The binder covered a surface of a phospholipase D-like domain-containing protein from Brevundimonas, made up of several strands, their neighbouring loops and one side of a helix. Structures and outcomes alike were computed, and none was confirmed by experiment.

Target sequence: MTAQLDLAREEVLVMAFLFSNGRMVNALNRAAARGVRVRMVVSDMREGHPRVRAVQQRGVEVMTRDNLTQHSKYLVIDRRLVITGSQNFTFASQSNSENTLVIDDPRTVAAYVRNWERRAAGSRPARDRPMEQPQDAES

Starting minibinder, 87 residues: MIKVTLSVRIVIDAPASKVQYLDPREGRLRVEAVGRWNLEIPDTPAARAEVLAKGRAIAEEWVANIREVLPGGKDDGVTFTVELTRQ

The two are predicted to dock like this:
Amino acid sequence: MTAQLDLAREEVLVMAFLFSNGRMVNALNRAAARGVRVRMVVSDMREGHPRVRAVQQRGVEVMTRDNLTQHSKYLVIDRRLVITGSQNFTFASQSNSENTLVIDDPRTVAAYVRNWERRAAGSRPARDRPMEQPQDAES
Amino acid sequence: MIKVTLSVRIVIDAPASKVQYLDPREGRLRVEAVGRWNLEIPDTPAARAEVLAKGRAIAEEWVANIREVLPGGKDDGVTFTVELTRQ
């Protein structure tokens, strides 16, 4: 997943939180540092979450929306590549940090962009303040 | 212990008219995507069944996520296969 983010040139759209670990936070921050426009929609229940704040403080445009009921977690890179996936796969002591699906079909990518745009509509900038409790990681 | 590859393959194969956000006049959408994991597992039927069950759970989650973004119904042409192969 992070290798694809390191290749982003213009834009990354992020839906919900995909990211249960610091590697994704770091990859998004590297993209923002390169001048890539990174825009994220999260549930208002995640506003102030440490991982959300970590990217917000580095220039990722974080928006929040009340009652975001979409459970899909995905990102769209340069409007040409969708990355989506499940949580970590673990078997015995063997663990993969993320299991992801990569989609590059242009029509499918366009559908994900439109989904993102519909969820971003009516969203507001997320507040940059710590929350007292960890947000529920409902997915 | 044996070395195996778990493969999860997703296929979307549906008329554009059944895919949300597409122009219904664009014919058919066919997309394939594959996830692969290399694992070392005990050489037992129980270990193989457990890995396959985890693979199916991953596939079902991927399909559910795709269906949330694309068509909302069950008639959407999204299918999966899960395979475990010895290296």
């Amino acid at each position: 997943m992070t290798a694809q983010l390191d290749l982003a040139r213009e834009e990354v759209l992020v839906m919900a939180f995909l990211f249960s670990n610091g590697r994704m936070v770091n990859a998004l921050n590297r993209a923002a540092a390169r001048g890539v426009r990174v825009r994220m929609v999260v549930s208002d229940m995640r506003e102030g979450h440490p991982r959300v704040r970590a990217v917000q403080q580095r220039g990722v445009e974080v928006m929040t929306r009340d009652n975001l009921t979409q459970h899909s977690k995905y990102l769209v890179i340069d409007r040409r590549l969708v990355i989506t996936g499940s949580q970590n796969f673990t078997f015995a002591s063997q663990s993969n940090s993320e299991n992801t699906l990569v989609i590059d079909d242009p029509r499918t990518v366009a559908a994900y962009v439109r989904n993102w745009e519909r969820r971003a509509a009516g969203s507001r900038p997320a507040r940059d303040r710590p929350m007292e409790q960890p947000q529920d990681a409902e997915s | 212990m044996i070395k195996v590859t778990l493969s999860v393959r997703i296929v979307i194969d549906a008329p554009a008219s059944k895919v949300q956000y597409l122009d219904p006049r664009e014919g058919r959408l066919r997309v394939e995507a594959v996830g692969r994991w290399n694992l070392e597992i005990p050489d037992t039927p129980a270990a193989r069944a457990e890995v396959l069950a985890k693979g199916r759970a991953i596939a079902e989650e991927w399909v559910a996520n795709i269906r949330e973004v694309l068509p909302g119904g069950k008639d959407d042409g999204v299918t999966f296969t899960v395979e475990l192969t010895r290296q």

The binder's second strand and the loop before it ran past target Arg107, Asp105, Leu101 and Asn99, while its first helix stretched from target Phe91 to Tyr74. Each mutant was compared with the parent, meaning the best design up to that point.

## A33R

Binder Ala33, in the second strand, rested against target Leu101. Its mutation to arginine was predicted to weaken binding. The mutant could not be placed reliably, so its contacts were unknown, but a long, charged side chain was probably a poor match for a spot against a leucine.

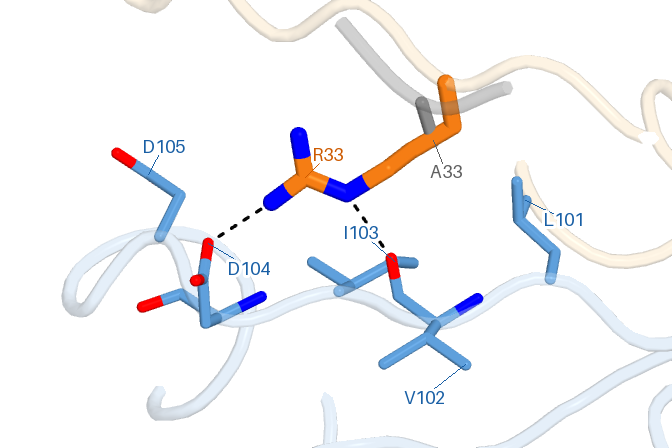
A33R near target Leu101, Ile103 and Asp105, with the old side chain in gray, the new one in orange and target residues in blue. The close-ups each come from a single predicted structure, whose polar contacts are dashed; the text goes by what most predictions agree on, which may be fewer bonds.

## V34L

Next along the strand, binder Val34 only grazed target Leu101. Leucine left predicted binding unchanged. It was just as peripheral, so its extra carbon apparently found nothing to bury. A salt bridge appeared between binder Glu26 and target Arg107, without evident benefit.

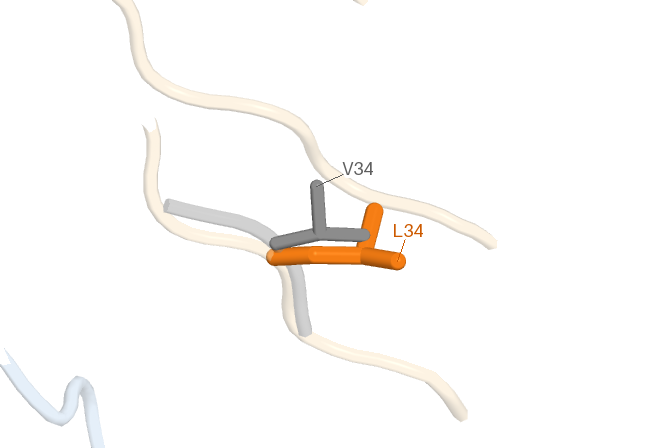
V34L, with no target residue near enough to be drawn.

## R28E

Arg28, earlier in the same binder strand, made a backbone hydrogen bond to target Arg107. The charge reversal was predicted to be tolerated. Glutamate kept the bond, as expected of a main-chain interaction, and the Glu26 salt bridge to Arg107 appeared again.

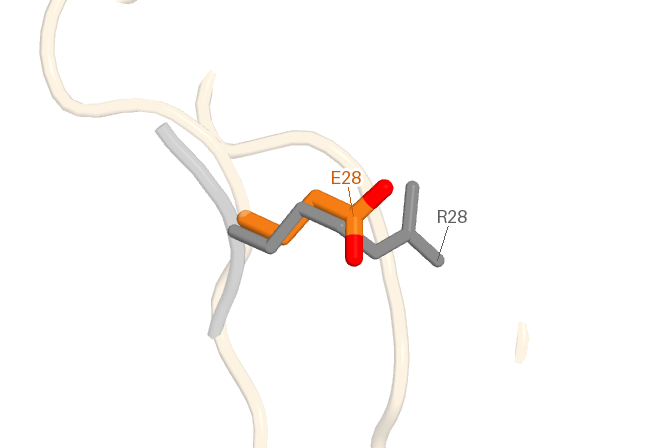
R28E, with no target residue within drawing range.

## W62Y

From the binder's first helix, Trp62 lay against target Gly85, Thr100 and Leu101. Tyrosine was predicted to be advantageous, and this mutant became the parent. The smaller ring still met Gly85 and Leu101 and added a hydrogen bond to the Thr100 backbone, while binder Leu39 reached target Gln94. The site seemed to suit an aromatic ring tipped with a hydroxyl that could engage exposed main chain.

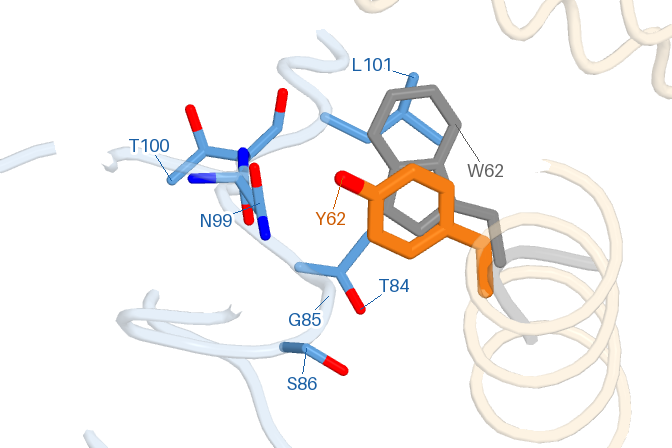
W62Y among target Thr84, Gly85, Asn99, Thr100 and Leu101.

## Y21E

Binder Tyr21, in a loop, leaned on Ala111, Arg114 and Asn115 of the target helix and made a backbone hydrogen bond to Arg114. With glutamate there, the mutant ranked lower. Glu21 kept that bond and formed salt bridges with Arg114 and Arg118, but of the ring's packing only the Ala111 contact survived. Binder Trp37 gained a contact with target Ser97 but lost its hydrogen bond to Asn99, and binder Leu39 and Leu70 left target Gln94 and Ala111. In this parent, the charge pairing apparently did not repay the lost packing.

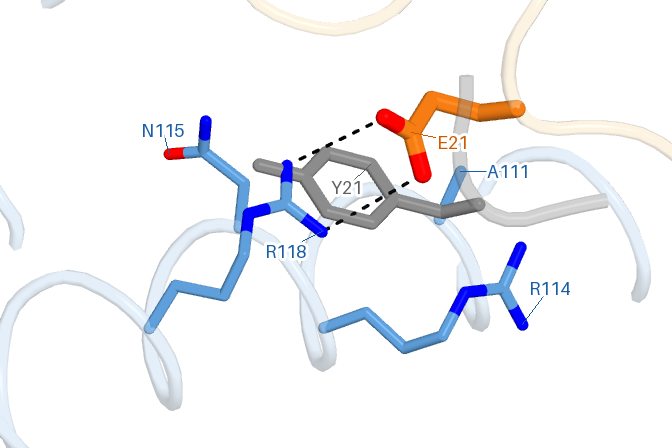
Y21E beside target Ala111, Arg114, Asn115 and Arg118.

## G35A

Gly35, in the binder's second strand, just brushed target Thr100 and Leu101. Adding a methyl group improved predicted binding, and the mutation was carried forward. The contacts did not explain why: alanine touched the same residues as lightly, and binder Glu61 loosened from target Ser86. Alanine may have steadied the strand by restricting a flexible backbone.

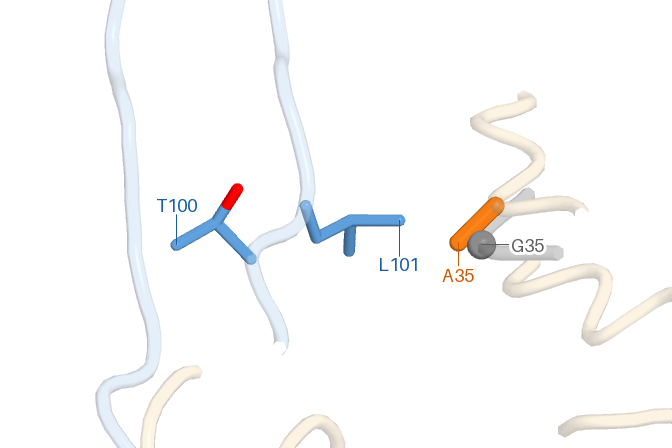
G35A next to target Thr100 and Leu101.

## I58D

Binder Ile58, on the first helix, sat against the rings of target Phe89 and Phe91. Aspartate was predicted to be severely damaging. Only a glancing contact with Phe89 remained. The likely cost was both the lost hydrophobic packing and a carboxylate placed beside aromatic rings that could not replace its water.

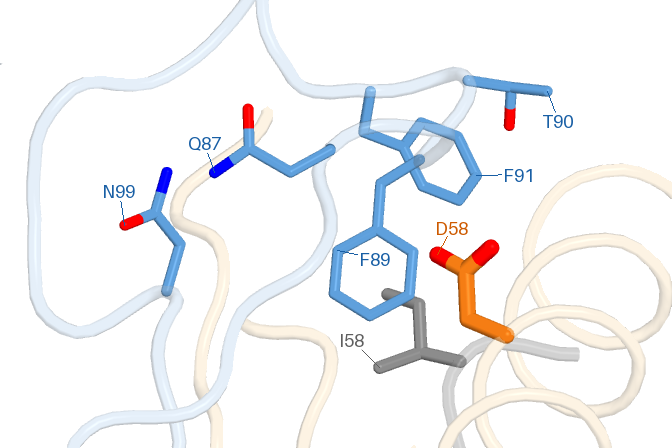
I58D with target Phe89, Thr90 and Phe91.

## A57V

The preceding binder residue, Ala57, made marginal contact with target Phe89. The valine mutant ranked level with the parent. Val57 had no persistent contact with the target, suggesting that this position lay outside the hydrophobic patch.

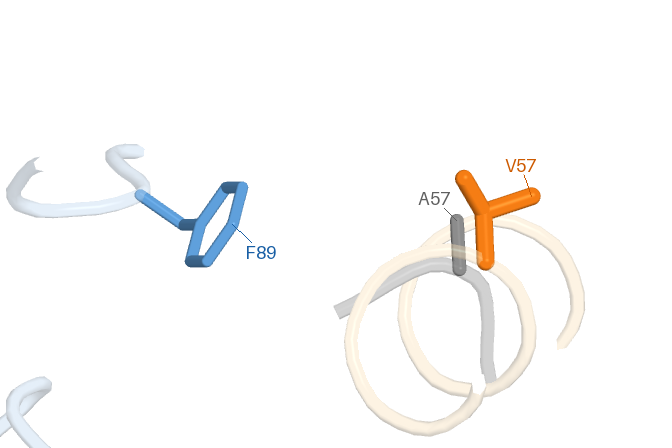
A57V near target Phe89.

## E61S

A helical turn further on, binder Glu61 skimmed target Ser86 and Phe89. Shortening it to serine neither strengthened nor weakened predicted binding. Ser61 settled against Phe89, while binder Trp37 lost its hydrogen bond to target Asn99. The carboxylate appeared dispensable in this parent.

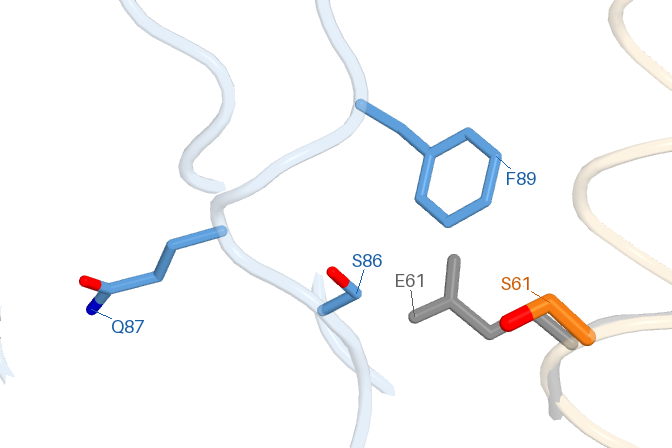
E61S alongside target Ser86, Gln87 and Phe89.

## A35I

Binder Ala35 lay in light contact with target Thr100 and Leu101. Isoleucine sharply reduced predicted binding. It pressed against Thr100, binder Trp37 reached target Gln94, and binder Tyr62 gained a hydrogen bond to the Asn99 backbone, so the contacts alone did not account for the drop. Since alanine had outranked glycine, there may have been room for a methyl group but not for a bulky, branched side chain.

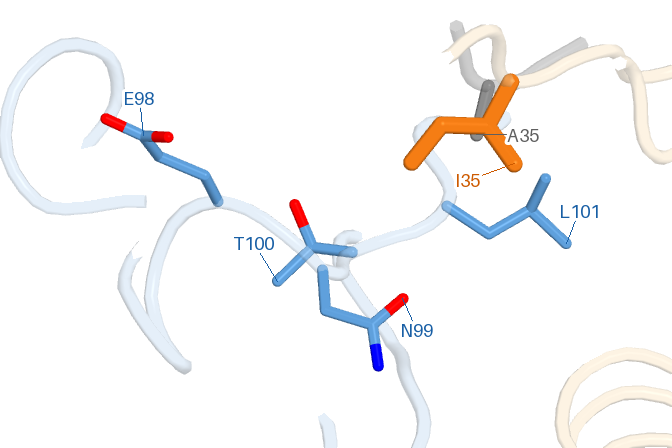
A35I facing target Asn99, Thr100 and Leu101.

## K54R

Lys54, on the binder's first helix, lay along target Phe91 and hydrogen-bonded to the Thr90 backbone. Arginine was predicted to be tolerated. It preserved both interactions, probably because either residue offered a long aliphatic stem ending in a hydrogen-bond donor.

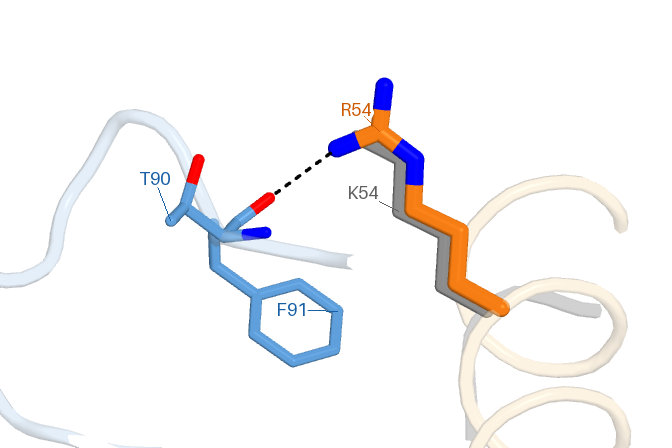
K54R by target Thr90 and Phe91.

## Y21E/P71F

This mutant combined mutations in binder loops. Tyr21 rested on target Ala111, Arg114 and Asn115, with its backbone bond to Arg114, whereas Pro71 had no regular contact with the target. The pair was predicted to strengthen binding and became the parent.

This time Glu21 kept the packing and the backbone bond, and added a salt bridge to Arg118. Phe71 made no lasting contact. The far end of the interface also rearranged: binder Leu39 met target Phe89, and binder Ile41 and Val51 met Phe91, while binder Leu6 and Trp37 left Phe91 and Trp37 lost its bond to Asn99. This comparison alone could not divide the credit between the mutations.

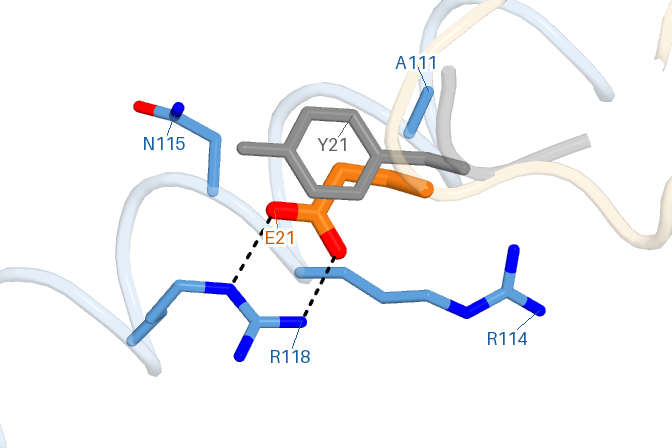
The Y21E mutation of Y21E/P71F, with target Ala111, Arg114, Asn115 and Arg118.

## E21Y

Binder Glu21, lying on the target helix and paired with Arg118, was changed back to tyrosine, with Phe71 left in place. Predicted binding was essentially unchanged, so the parent kept Glu21. Tyrosine made the same packing and backbone bond, exchanging the salt bridge for a hydrogen bond to Asn115. The preceding gain therefore seemed to come mainly from P71F, perhaps through the shape of the binder loop, since Phe71's own contacts offered no explanation.

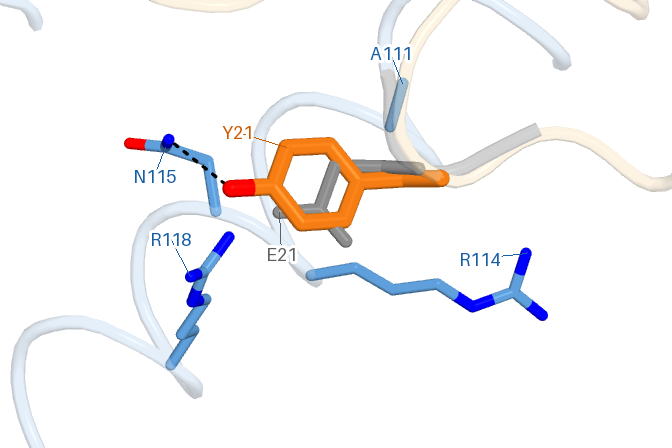
E21Y against target Ala111, Arg114, Asn115 and Arg118.

## W37Y

Trp37, in the binder's second strand, rested on target Asn99. The tyrosine mutant ranked neither higher nor lower. Tyr37 touched Phe89 and Asn96 as well as Asn99, binder Ala35 closed on target Leu101, and binder Arg36 made a backbone hydrogen bond to Asn99. Either ring seemed adequate, and the added contacts brought no evident gain.

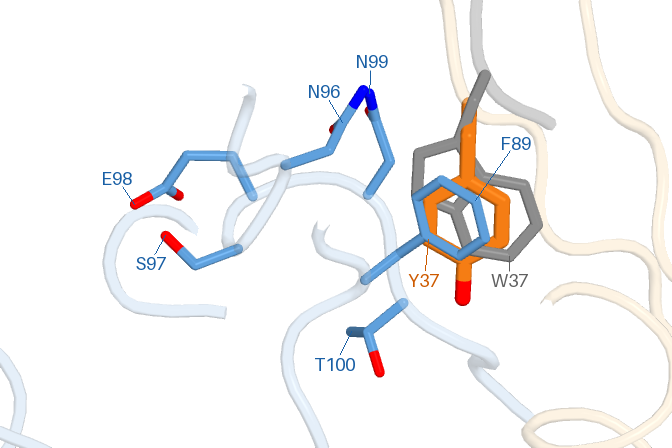
W37Y amid target Phe89, Asn96 and Asn99.

## I10P/L29W

Binder Ile10, in the first strand, contacted target Leu101, and binder Leu29, in the second, contacted target Arg107. Together, the mutations were predicted to be highly damaging. Pro10 still met Leu101, while Trp29 spread over Asp105, Arg107 and Thr108 and hydrogen-bonded to Thr108. Binder Asn65 gained a contact with target Ser72, but binder Leu39, Ile41 and Val51 lost their hold on the target phenylalanines. Proline lacks the amide hydrogen used in strand pairing and might have distorted the sheet, or tryptophan's bulk might have shifted the binder. Neither was tested alone.

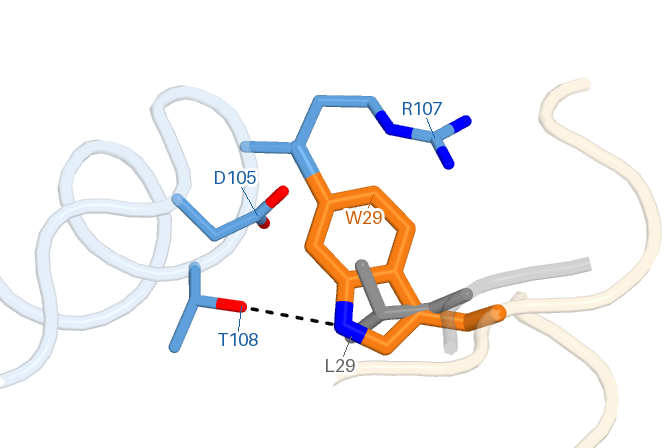
The L29W mutation of I10P/L29W, with target Asp105, Arg107 and Thr108.

## E68L

Late in the first helix, binder Glu68 lay against target His71 and Ser72, hydrogen-bonded to Ser72 and formed a salt bridge with Arg119. Leucine made no appreciable difference to predicted binding. It gave up those polar bonds but covered Gln70, His71 and Ser72. Binder Asn65 gained a backbone bond to Ser72, and binder Ala64 left His71. The new interactions may have offset the lost ones.

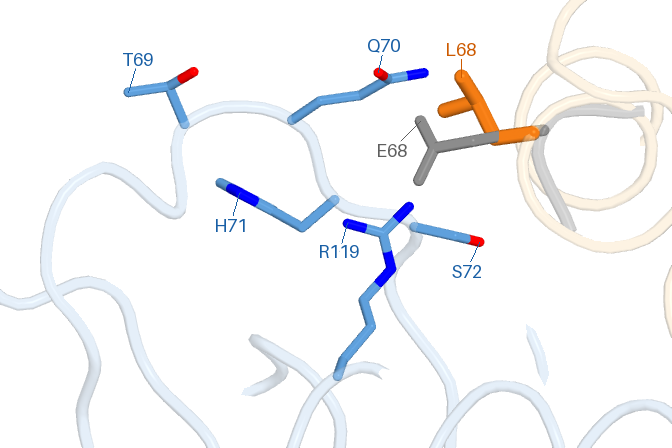
E68L near target Gln70, His71, Ser72 and Arg119.

## N65P

Binder Asn65, within the first helix, hydrogen-bonded to target His71 and Thr84 and lay against His71 and Lys73. The proline mutant ranked far lower. Pro65 made only faint contact with those residues and Tyr112. Further away, binder Leu39 and Ile41 parted from target Phe89 and Phe91, and binder Lys54 lost its bond to the Thr90 backbone. Besides removing the side-chain amide, proline probably kinked the helix, which would explain the distant losses.

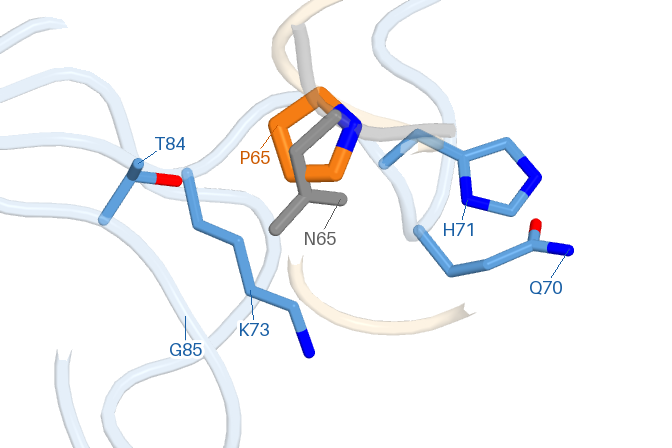
N65P opposite target His71, Lys73 and Thr84.

## The resulting design and its interface

The best design carried Y21E/G35A/W62Y/P71F. It ranked far higher than the starting design, and its interface was predicted with confidence.

Final sequence: MIKVTLSVRIVIDAPASKVQELDPREGRLRVEAVARWNLEIPDTPAARAEVLAKGRAIAEEYVANIREVLFGGKDDGVTFTVELTRQ

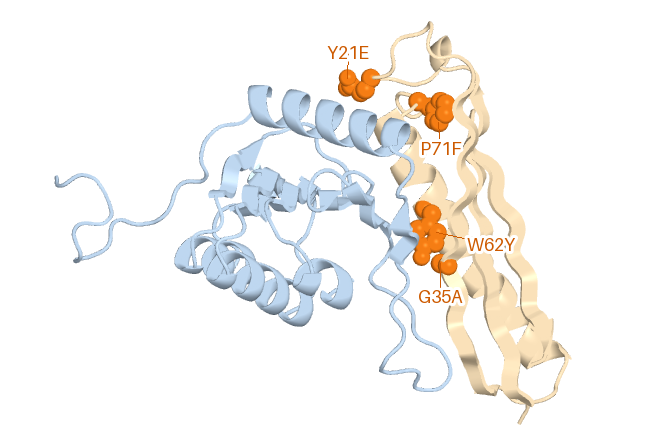
The whole final complex, with the target in pale blue, the binder in pale orange and the side chains that differ from the start as orange spheres.

The predictions favored hydrophobic cover for target Phe89 and Phe91, supplied by binder Ile58 together with Leu6, Leu39, Ile41 and Val51, and flanked by lysine or arginine at binder position 54. Over the target's strands, they favored tyrosine at binder position 62, whose backbone partner in the final model was Asn99, and small side chains at 33 and 35. Either aromatic tried served at 37, and Asn65 supplied hydrogen bonds to target His71 and Thr84.

Against the target helix, glutamate and tyrosine did equally well at binder position 21 when their packing was preserved, as it was alongside Phe71, which seemed to help indirectly. Binder positions 28, 34, 57, 61 and 68 accepted the substitutions tried, and extra salt bridges were no guarantee of better predicted binding. The predictions argued against charge at binder positions 33 and 58, bulk at 35, proline within the contacting helix, and the combination of Pro10 with Trp29.